# Antibody changes against a Pseudomonas ImpA N-terminal domain-containing protein

Target, ImpA N-terminal domain-containing protein from Pseudomonas: MSEVEGLITRLQQCADGFRLGHDVEAAMTMVQLIEAAQAVIDSAAPEQRQDWEALLGLMFECQQGQNWLALADYLQYECVELLRCVGIR

Starting antibody Fv, numbered sequentially along each chain: VH: EVQLVESGGGLVQPGGSLRLSCAASGYTISDRKMNWVRQAPGKGLEWVGMIRPRIDRTRYNQKFKDRFTISVDKSKNTLYLQMNSLRAEDTAVYYCARTKRPGPSNSFDYWGQGTLVTVSS VL: DIQMTQSPSSLSASVGDRVTITCRASKTIYNFLAWYQQKPGKAPKLLIYSASSLQSGVPSRFSGSGSGTDFTLTISSLQPEDFATYYCQQSRSFPYTFGQGTKVEIK

This is the structural model for those sequences.
């Protein structure tokens, strides 16, 4: 429960890093956070796991296209929303 | 049971303003993203915008060029659409709609009955 | 903006017929597609979400398939209450957009 809140805070900070132009540093941090989020999502319902997989695809497209602002939005909003649904409440 | 009830529609002159309300019951409005969708007479559906009520974050269809503002009053469990500088092409039935679940999937599982806005000179 | 194109724009069918409606996106939307039914004077009703998942309370004669850019709504045996207009909707990216609609009429 506080572990998921800590992850959410770190995702929001990572999104801020992308918005500030710290792309390389933020991308390295993002890998660690996605792995931690995956551990939370692994115990989620099938539909939530499917949403997570789709979200990863969207974020991968942003990274490939160097669309860092859209990537930051996915981290700050969609990732956080899904994790709150699964892990906190 | 979840219910959404729009109100505030009516006849307005071009250039005028109107505020629509959407009263939500059966759930806490801050628990879900909320949307406005409109439908001109005899036409299809057009997404107007959405709000994340918990964090007061909005997104709009760029077509409306800042003429429309979405807000929520959490204490009244009510969504609003403020429409300014109205034009004849804004004539439509306006629906509020709830996003089914958090995250990247944004289908709308509950809709209000709609409220008609008529903009005529 | 992602354009959603439905086919056909209208069709006539008899009770008991199998009805197929298609929806094409102008770019991949993965599975971020919903189908709605709308009867005259009424609000739309969600039928299918995430391309193929049946909404609670919707009869099993409705099914959705497809991913990426090409999607299909199927009504396996048309009932009298199914005469309506059907819309697809993408939620991959803002602005969310709907197809132009498919009107299903009694033959």
């Amino acid at each position: 429960m506080s572990e998921v809140e800590g992850l959410i805070t770190r995702l929001q900070q990572c999104a801020d890093g992308f918005r500030l132009g710290h792309d390389v540093e933020a991308a390295m941090t993002m890998v660690q956070l996605i792995e931690a989020a995956q551990a939370v999502i692994d115990s989620a319902a099938p539909e939530q796991r499917q949403d997570w997989e789709a979200l990863l695809g969207l974020m991968f497209e942003c990274q490939q296209g160097q669309n860092w602002l859209a990537l930051a939005d996915y981290l700050q909003y969609e990732c956080v929303e899904l994790l709150r649904c699964v892990g906190i409440r | 049971e979840v219910q959404l009830v729009e109100s505030g529609g009516g006849l307005v002159q071009p250039g005028g303003s109107l505020r629509l309300s959407c009263a939500a019951s059966g759930y806490t409005i801050s628990d879900r993203k909320m949307n406005w969708v409109r439908q001109a007479p005899g036409k299809g559906l057009e997404w107007v915008g959405m709000i994340r009520p918990r964090i007061d974050r909005t997104r709009y269809n760029q077509k409306f060029k800042d003429r429309f503002t979405i807000s929520v009053d959490k204490s009244k469990n009510t969504l609003y659409l403020q429409m300014n500088s109205l034009r004849a092409e804004d004539t439509a039935v306006y629906y509020c709609a709830r996003t089914k679940r958090p995250g990247p999937s944004n289908s709308f599982d509950y809709w209000g009955q709609g409220t008609l806005v008529t903009v005529s000179s | 903006d992602i354009q959603m194109t439905q086919s056909p724009s209208s069709l006539s069918a008899s009770v008991g017929d199998r009805v197929t409606i298609t929806c094409r996106a102008s770019k991949t939307i993965y599975n971020f597609l919903a189908w709605y039914q709308q009867k005259p004077g009424k609000a739309p009703k969600l039928l299918i979400y995430s391309a193929s998942s049946l909404q609670s309370g919707v009869p099993s004669r409705f099914s959705g398939s497809g991913s990426g850019t090409d999607f299909t709504l199927t009504i396996s045996s048309l009932q009298p209450e199914d005469f309506a207009t059907y819309y697809c909707q993408q939620s991959r990216s803002f602005p969310y957009t709907f197809g132009q609609g498919t009107k299903v009429e009694i033959k």

All structures and binding effects here are computed predictions that only experiments could confirm.

## Heavy-chain R to W at position 52, R to T at 54, T to F at 99; light-chain R to L at 92

This mutant was far inferior by the score to its parent, the starting design, and had no reliable pose. Heavy-chain R52 in CDR-H2 had formed salt bridges with target E78 and E81, and light-chain R92 in CDR-L3 with target E61. Neutral replacements could not keep those pairings, a likely cost. The other two positions had made no steady contact.

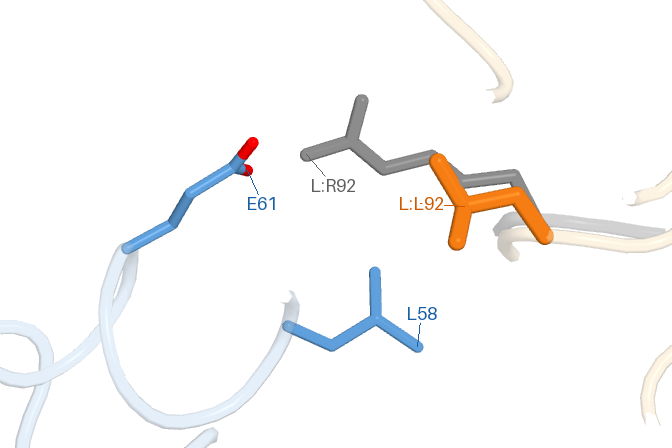
Light-chain R to L at position 92, overlaid on the parent's pose, with the old side chain gray, the new one orange and target L58 and E61 blue. Here and below, any dashes link polar atoms that lie close in one sampled model; some don't hold up in repeat predictions, and the text doesn't count them.

## Heavy-chain R to I at position 54, S to L at 105

The pair proved superior by the score and became the parent. Heavy-chain R54 in CDR-H2 had lacked a steady partner, whereas isoleucine lay against target Y77, a ring suited to nonpolar packing. Heavy-chain L105, like the serine, only grazed target D51.

The pose shifted: heavy-chain K33 and R52 traded their salt bridges to target E81 for ones to E78 and D73, respectively. Neither change was tested alone.

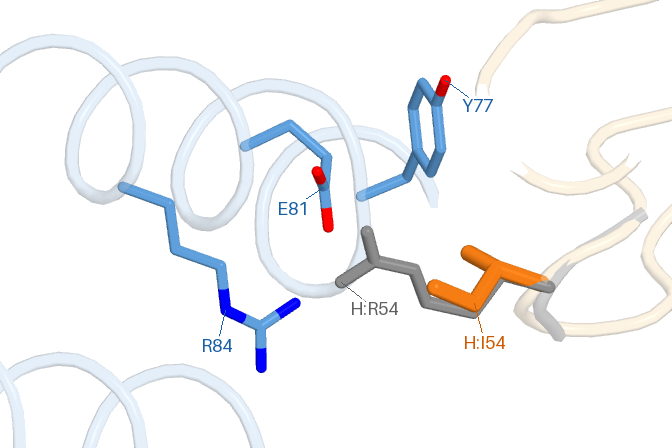
Heavy-chain R to I at position 54 near target Y77, E81 and R84, with the old binder overlaid on the new pose.

## Heavy-chain R to W at position 52, I to V at 54

By the score, this mutant was far inferior, and its placement was uncertain. Heavy-chain R52 had paired with target D73 and E78 while resting on Y77. Tryptophan offered bulk without the charge, and valine shortened the other side chain touching that ring.

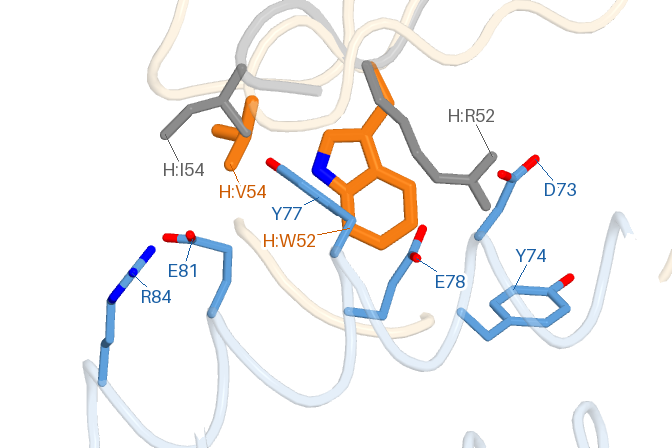
Heavy-chain R to W at position 52 and I to V at 54, overlaid on the parent's pose near target D73, Y77 and E78.

## Heavy-chain I to R at position 54; light-chain F to L at 32, F to L at 94

The result was far inferior by the score. The restored arginine gave up packing on target Y77 and sat near target R84, where repulsion may have gone uncompensated. In a shifted pose, heavy-chain R52 swapped target D73 for E81. Light-chain L32 in CDR-L1 kept its contacts with target A54 and L58, while light-chain L94 lost a faint touch on target Y74.

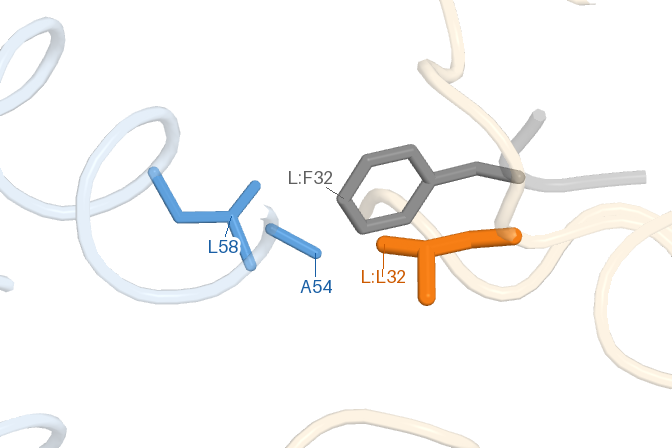
Light-chain F to L at position 32 beside target A54 and L58.

## Heavy-chain I to L at position 54; light-chain Y to F at 49

These changes were inferior by the score. Leucine still packed against target Y77, but light-chain F49, in the framework, lacked the hydroxyl that had hydrogen-bonded to target E47. That loss may have contributed, as may the withdrawal of light-chain R92 from target L58.

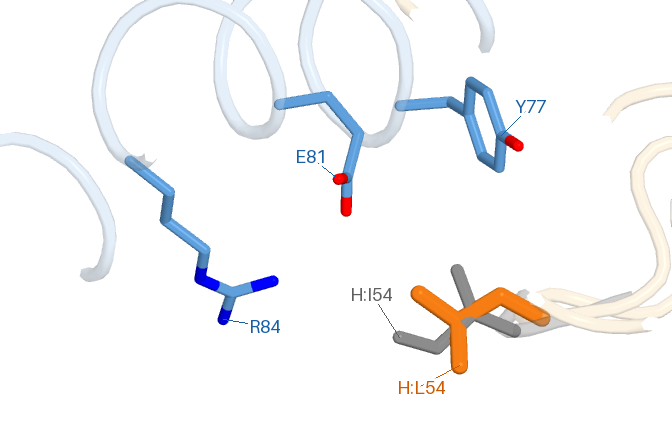
Heavy-chain I to L at position 54 near target Y77, E81 and R84.

## Heavy-chain K to F at position 33, R to F at 52, I to L at 54; light-chain Y to D at 49

The score marked this mutant far inferior, and no dependable pose emerged. Heavy-chain K33 in CDR-H1 and R52 had both combined packing on target Y77 with a salt bridge to E78, and phenylalanine could supply only packing. The light-chain aspartate also put a negative charge where target E47 had been the partner.

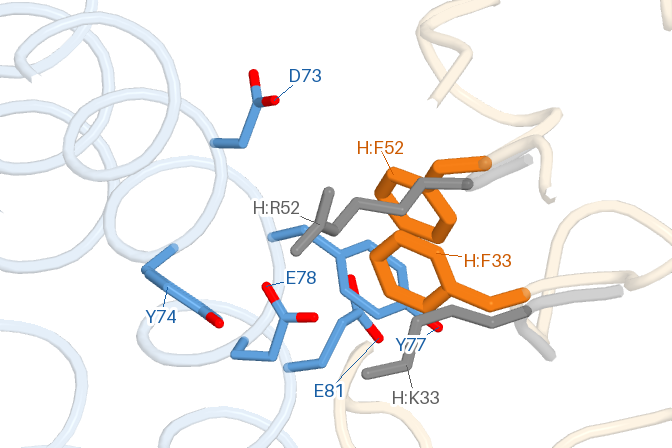
Heavy-chain R to F at position 52 and K to F at 33, overlaid on the parent's pose near target D73, Y77 and E78.

## Heavy-chain R to H at position 57, R to N at 101, G to H at 103, L to R at 105

This combination was far inferior by the score and could not be placed reliably. Heavy-chain R57 had paired with target D73 despite lying near target R19, and heavy-chain R101 in CDR-H3 had bridged target E47 and D51. Shorter, largely neutral replacements probably sacrificed those attractions. The other two positions had scarcely met the target.

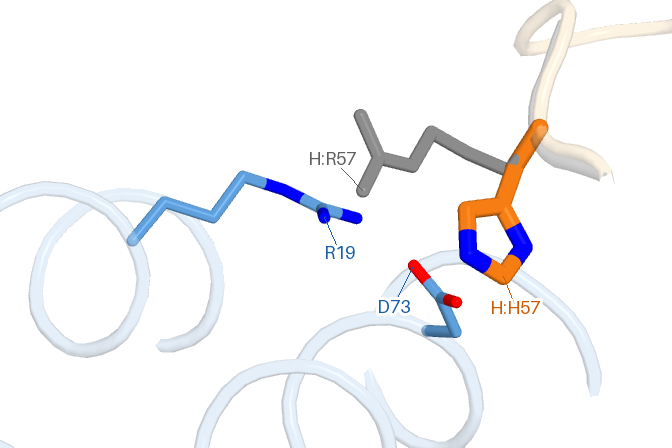
Heavy-chain R to H at position 57, overlaid on the parent's pose beside target R19 and D73.

## Heavy-chain K to Y at position 33, I to F at 55, R to Y at 101; light-chain R to V at 92

Here the mutant was far inferior by the score, with its pose unresolved. It removed the positive partners of target E78, E47, D51 and E61 at those positions. Heavy-chain I55 in CDR-H2 had fitted against target Q76 and Y77, where a ring may have been too bulky.

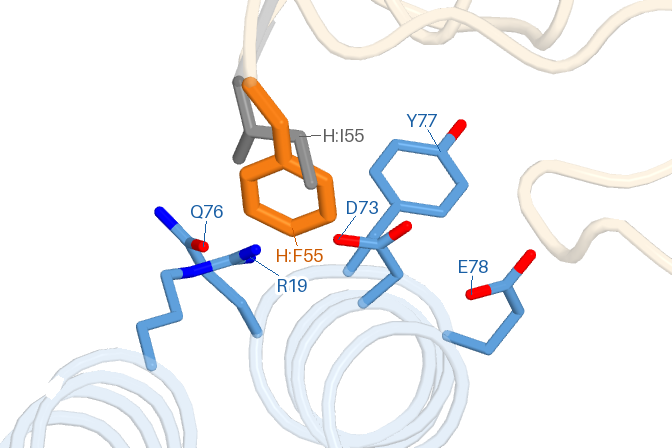
Heavy-chain I to F at position 55, overlaid on the parent's pose near target Q76 and Y77.

## Heavy-chain I to F at position 55, R to N at 101, P to G at 104

Far inferior by the score, this mutant yielded no trustworthy complex. Heavy-chain P104 in CDR-H3 had nestled against target D51, A54 and L55. Glycine removed that surface and probably loosened the loop, though the loss of heavy-chain R101's charge or the added ring could also have mattered.

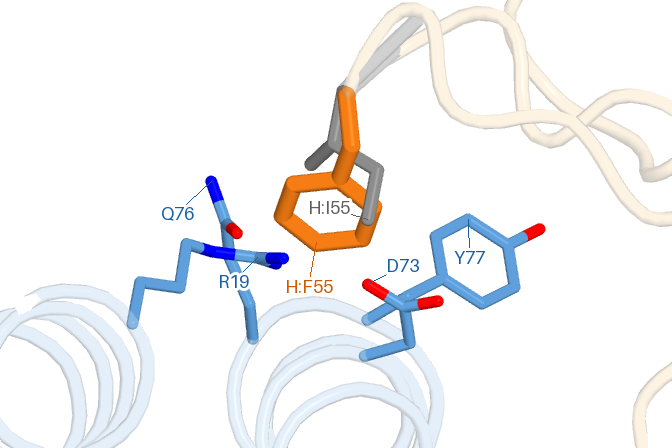
Heavy-chain I to F at position 55, overlaid on the parent's pose near target R19, D73, Q76 and Y77.

## Heavy-chain R to P at position 52, R to Q at 101, G to Q at 103, P to Y at 104

The outcome was far inferior by the score, without a credible pose. Both arginines had paired with acidic target residues, which neither proline nor glutamine could do. Larger side chains at heavy-chain 103 and 104 may also have crowded CDR-H3 against the helical target surface.

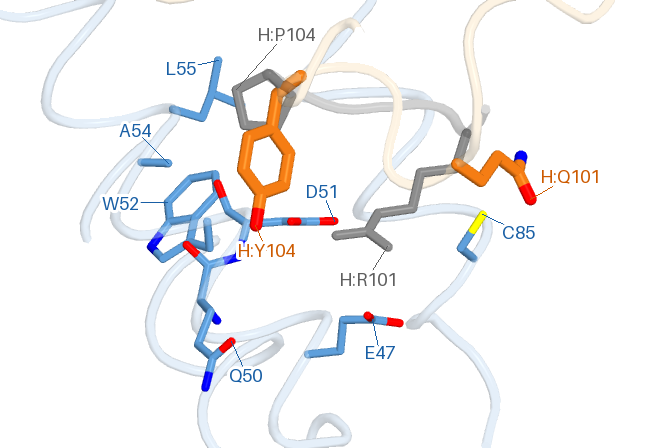
Heavy-chain P to Y at position 104 and R to Q at 101, overlaid on the parent's pose near target E47, D51, A54 and L55.

## Heavy-chain K to L at position 33, P to G at 104; light-chain F to M at 94

This mutant came out far inferior by the score, and its orientation remained unclear. Leucine could not replace heavy-chain K33's salt bridge to target E78, nor glycine the proline's packing. Light-chain F94 had only brushed target Y74, making it a less likely cause.

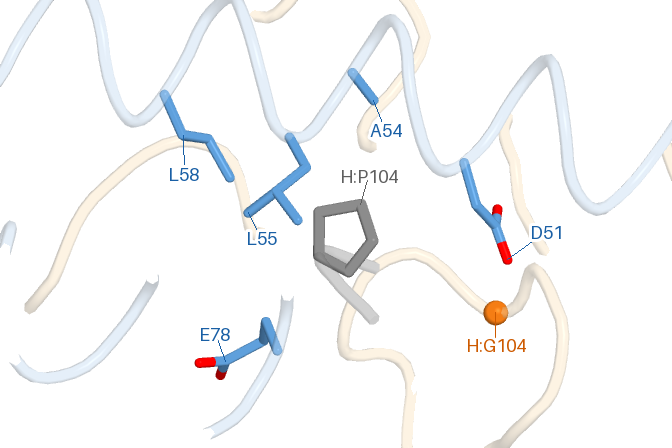
Heavy-chain P to G at position 104, overlaid on the parent's pose near target D51, A54 and L55.

## Heavy-chain K to N at position 33, R to F at 52, I to V at 55; light-chain R to F at 92

By the score the set was far inferior, with no settled pose. All the changed heavy-chain residues had touched target Y77. Disturbing that cluster while removing charges facing target D73, E78 and E61 offered a plausible explanation.

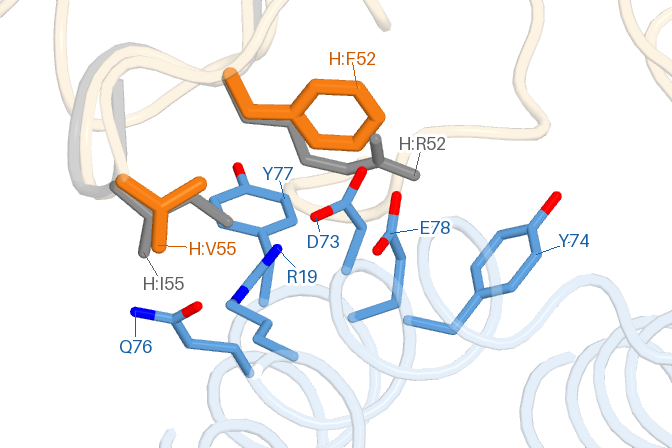
Heavy-chain I to V at position 55 and R to F at 52, overlaid on the parent's pose near target D73, Q76, Y77 and E78.

## Heavy-chain I to K at position 54; light-chain Y to N at 30, F to L at 32, F to P at 94

This mutant was superior by the score and replaced the parent. Lysine kept the packing on target Y77 and added packing and a salt bridge with E81. It lay near target R84, as arginine had, but its new contacts may have offset the repulsion.

On the light chain, position 30 still had no steady partner, L32 kept target A54 but lost L58, and P94 skimmed target Y74. The lysine's contribution was not isolated.

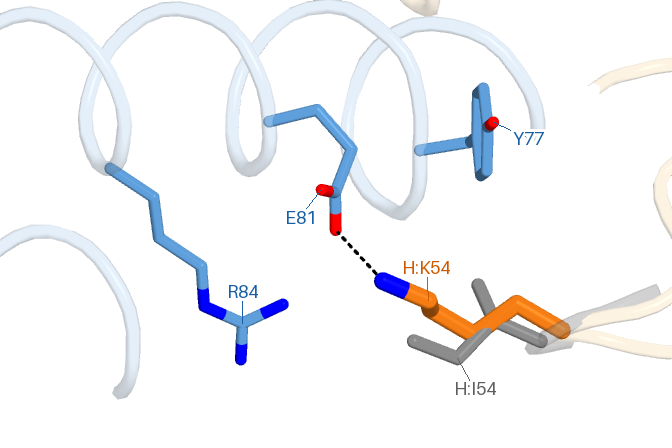
Heavy-chain I to K at position 54 beside target Y77, E81 and R84.

## Heavy-chain R to N at position 52; light-chain Y to L at 96

The pair was far inferior by the score. The short, neutral asparagine lost target D73, E78 and Y77 and only grazed E81. As the pose moved, heavy-chain K33 and K54 left target Y77, and K54 lost its salt bridge. Light-chain 96 had no steady contact before or after, pointing to the arginine as the likelier loss.

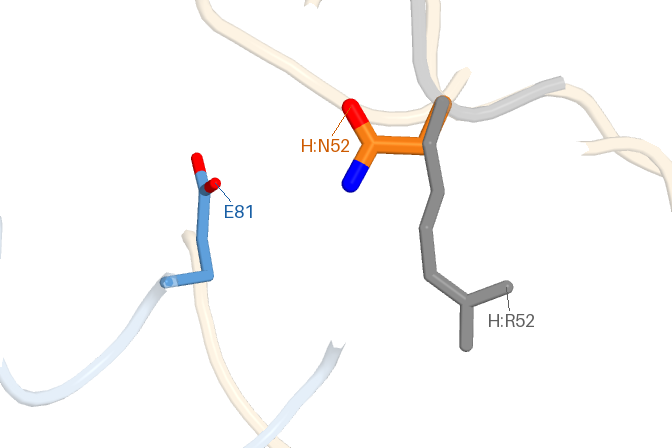
Heavy-chain R to N at position 52 near target E81, with the old binder overlaid on the new pose.

## Heavy-chain R to N at position 32, R to Q at 59; light-chain Y to F at 49, R to L at 92

The score placed this mutant as inferior. Light-chain L92 packed on target L58 and E61 but could not keep the salt bridge to E61. The other changed residues had made only glancing contacts. The pose shifted, pulling heavy-chain K33, R52 and K54 off target Y77, and a new salt bridge from heavy-chain R101 to target E81 apparently did not compensate.

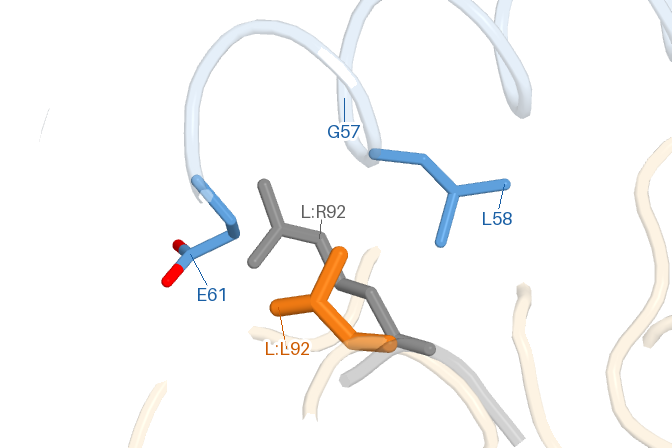
Light-chain R to L at position 92 near target G57, L58 and E61, with the old binder overlaid on the new pose.

## Heavy-chain R to G at position 32, R to L at 52, R to L at 59, P to R at 104

These changes were far inferior by the score and left the pose in doubt. Heavy-chain R32 and R59 had been marginal, so losing R52's salt bridges and P104's compact fit seemed more important. An arginine near target D51 did not rescue the combination.

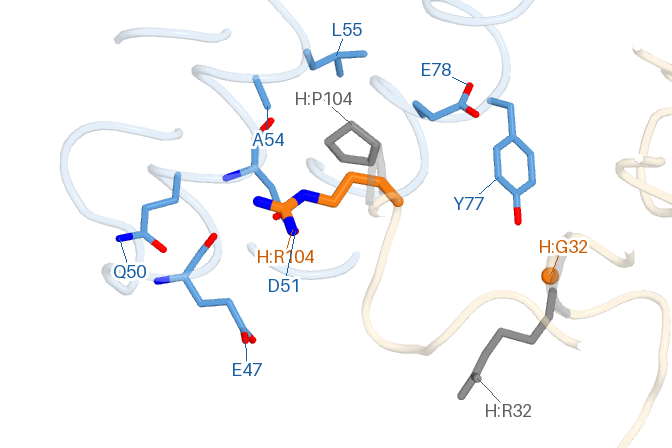
Heavy-chain P to R at position 104 and R to G at 32, overlaid on the parent's pose near target D51, A54, L55 and Y77.

## Heavy-chain K to L at position 100, S to I at 107; light-chain Y to W at 96

Superior by the score, this mutant was carried forward. Light-chain Y96 in CDR-L3 had made no steady contact, but the larger tryptophan reached nonpolar target L58, while light-chain R92 moved from L58 to G57. Heavy-chain R59 gained a hydrogen bond to target Y74, and P104 lost target A54. Neither CDR-H3 change touched the target steadily, so contacts did not explain their role.

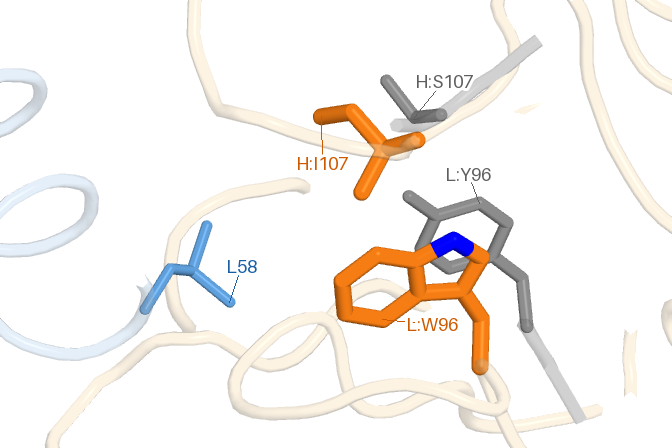
Light-chain Y to W at position 96 and heavy-chain S to I at 107, with target L58.

## The final design and the target's preferences

That mutant was the overall best, far superior to the start by the score, with a confidently predicted interface. It carried heavy-chain K54, L100, L105 and I107 and light-chain N30, L32, P94 and W96.

Final sequence: VH: EVQLVESGGGLVQPGGSLRLSCAASGYTISDRKMNWVRQAPGKGLEWVGMIRPKIDRTRYNQKFKDRFTISVDKSKNTLYLQMNSLRAEDTAVYYCARTLRPGPLNIFDYWGQGTLVTVSS VL: DIQMTQSPSSLSASVGDRVTITCRASKTINNLLAWYQQKPGKAPKLLIYSASSLQSGVPSRFSGSGSGTDFTLTISSLQPEDFATYYCQQSRSPPWTFGQGTKVEIK

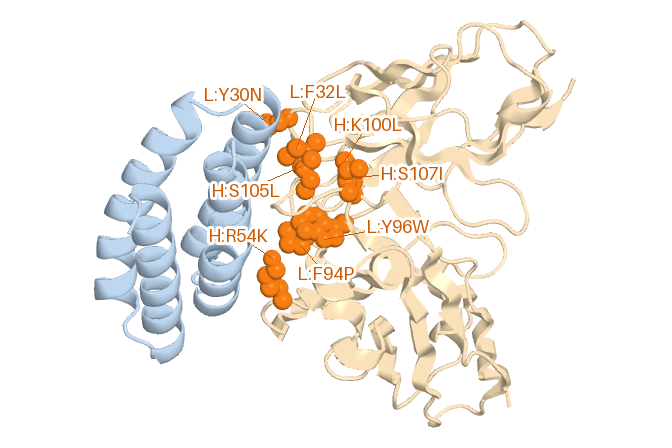
The final complex, with the target pale blue, the binder pale orange and side chains differing from the start as orange spheres.

The predictions favored long, positive side chains facing the target's acidic helices: heavy-chain K33 for E78, R52 for D73 and E78, K54 for E81, R57 for D73, R101 for E47 and D51, and light-chain R92 for E61.

They also favored close packing, with heavy-chain K33, R52, K54 and I55 around target Y77, a compact heavy-chain P104 against target D51 and L55, and a large aromatic at light-chain 96 against target L58.

The changes to avoid were those that neutralized the salt-bridging residues, especially heavy-chain R52, replaced P104, or set a positive charge near target R84 without a compensating partner. Because every mutant combined changes, these preferences remained inferences about predicted binding.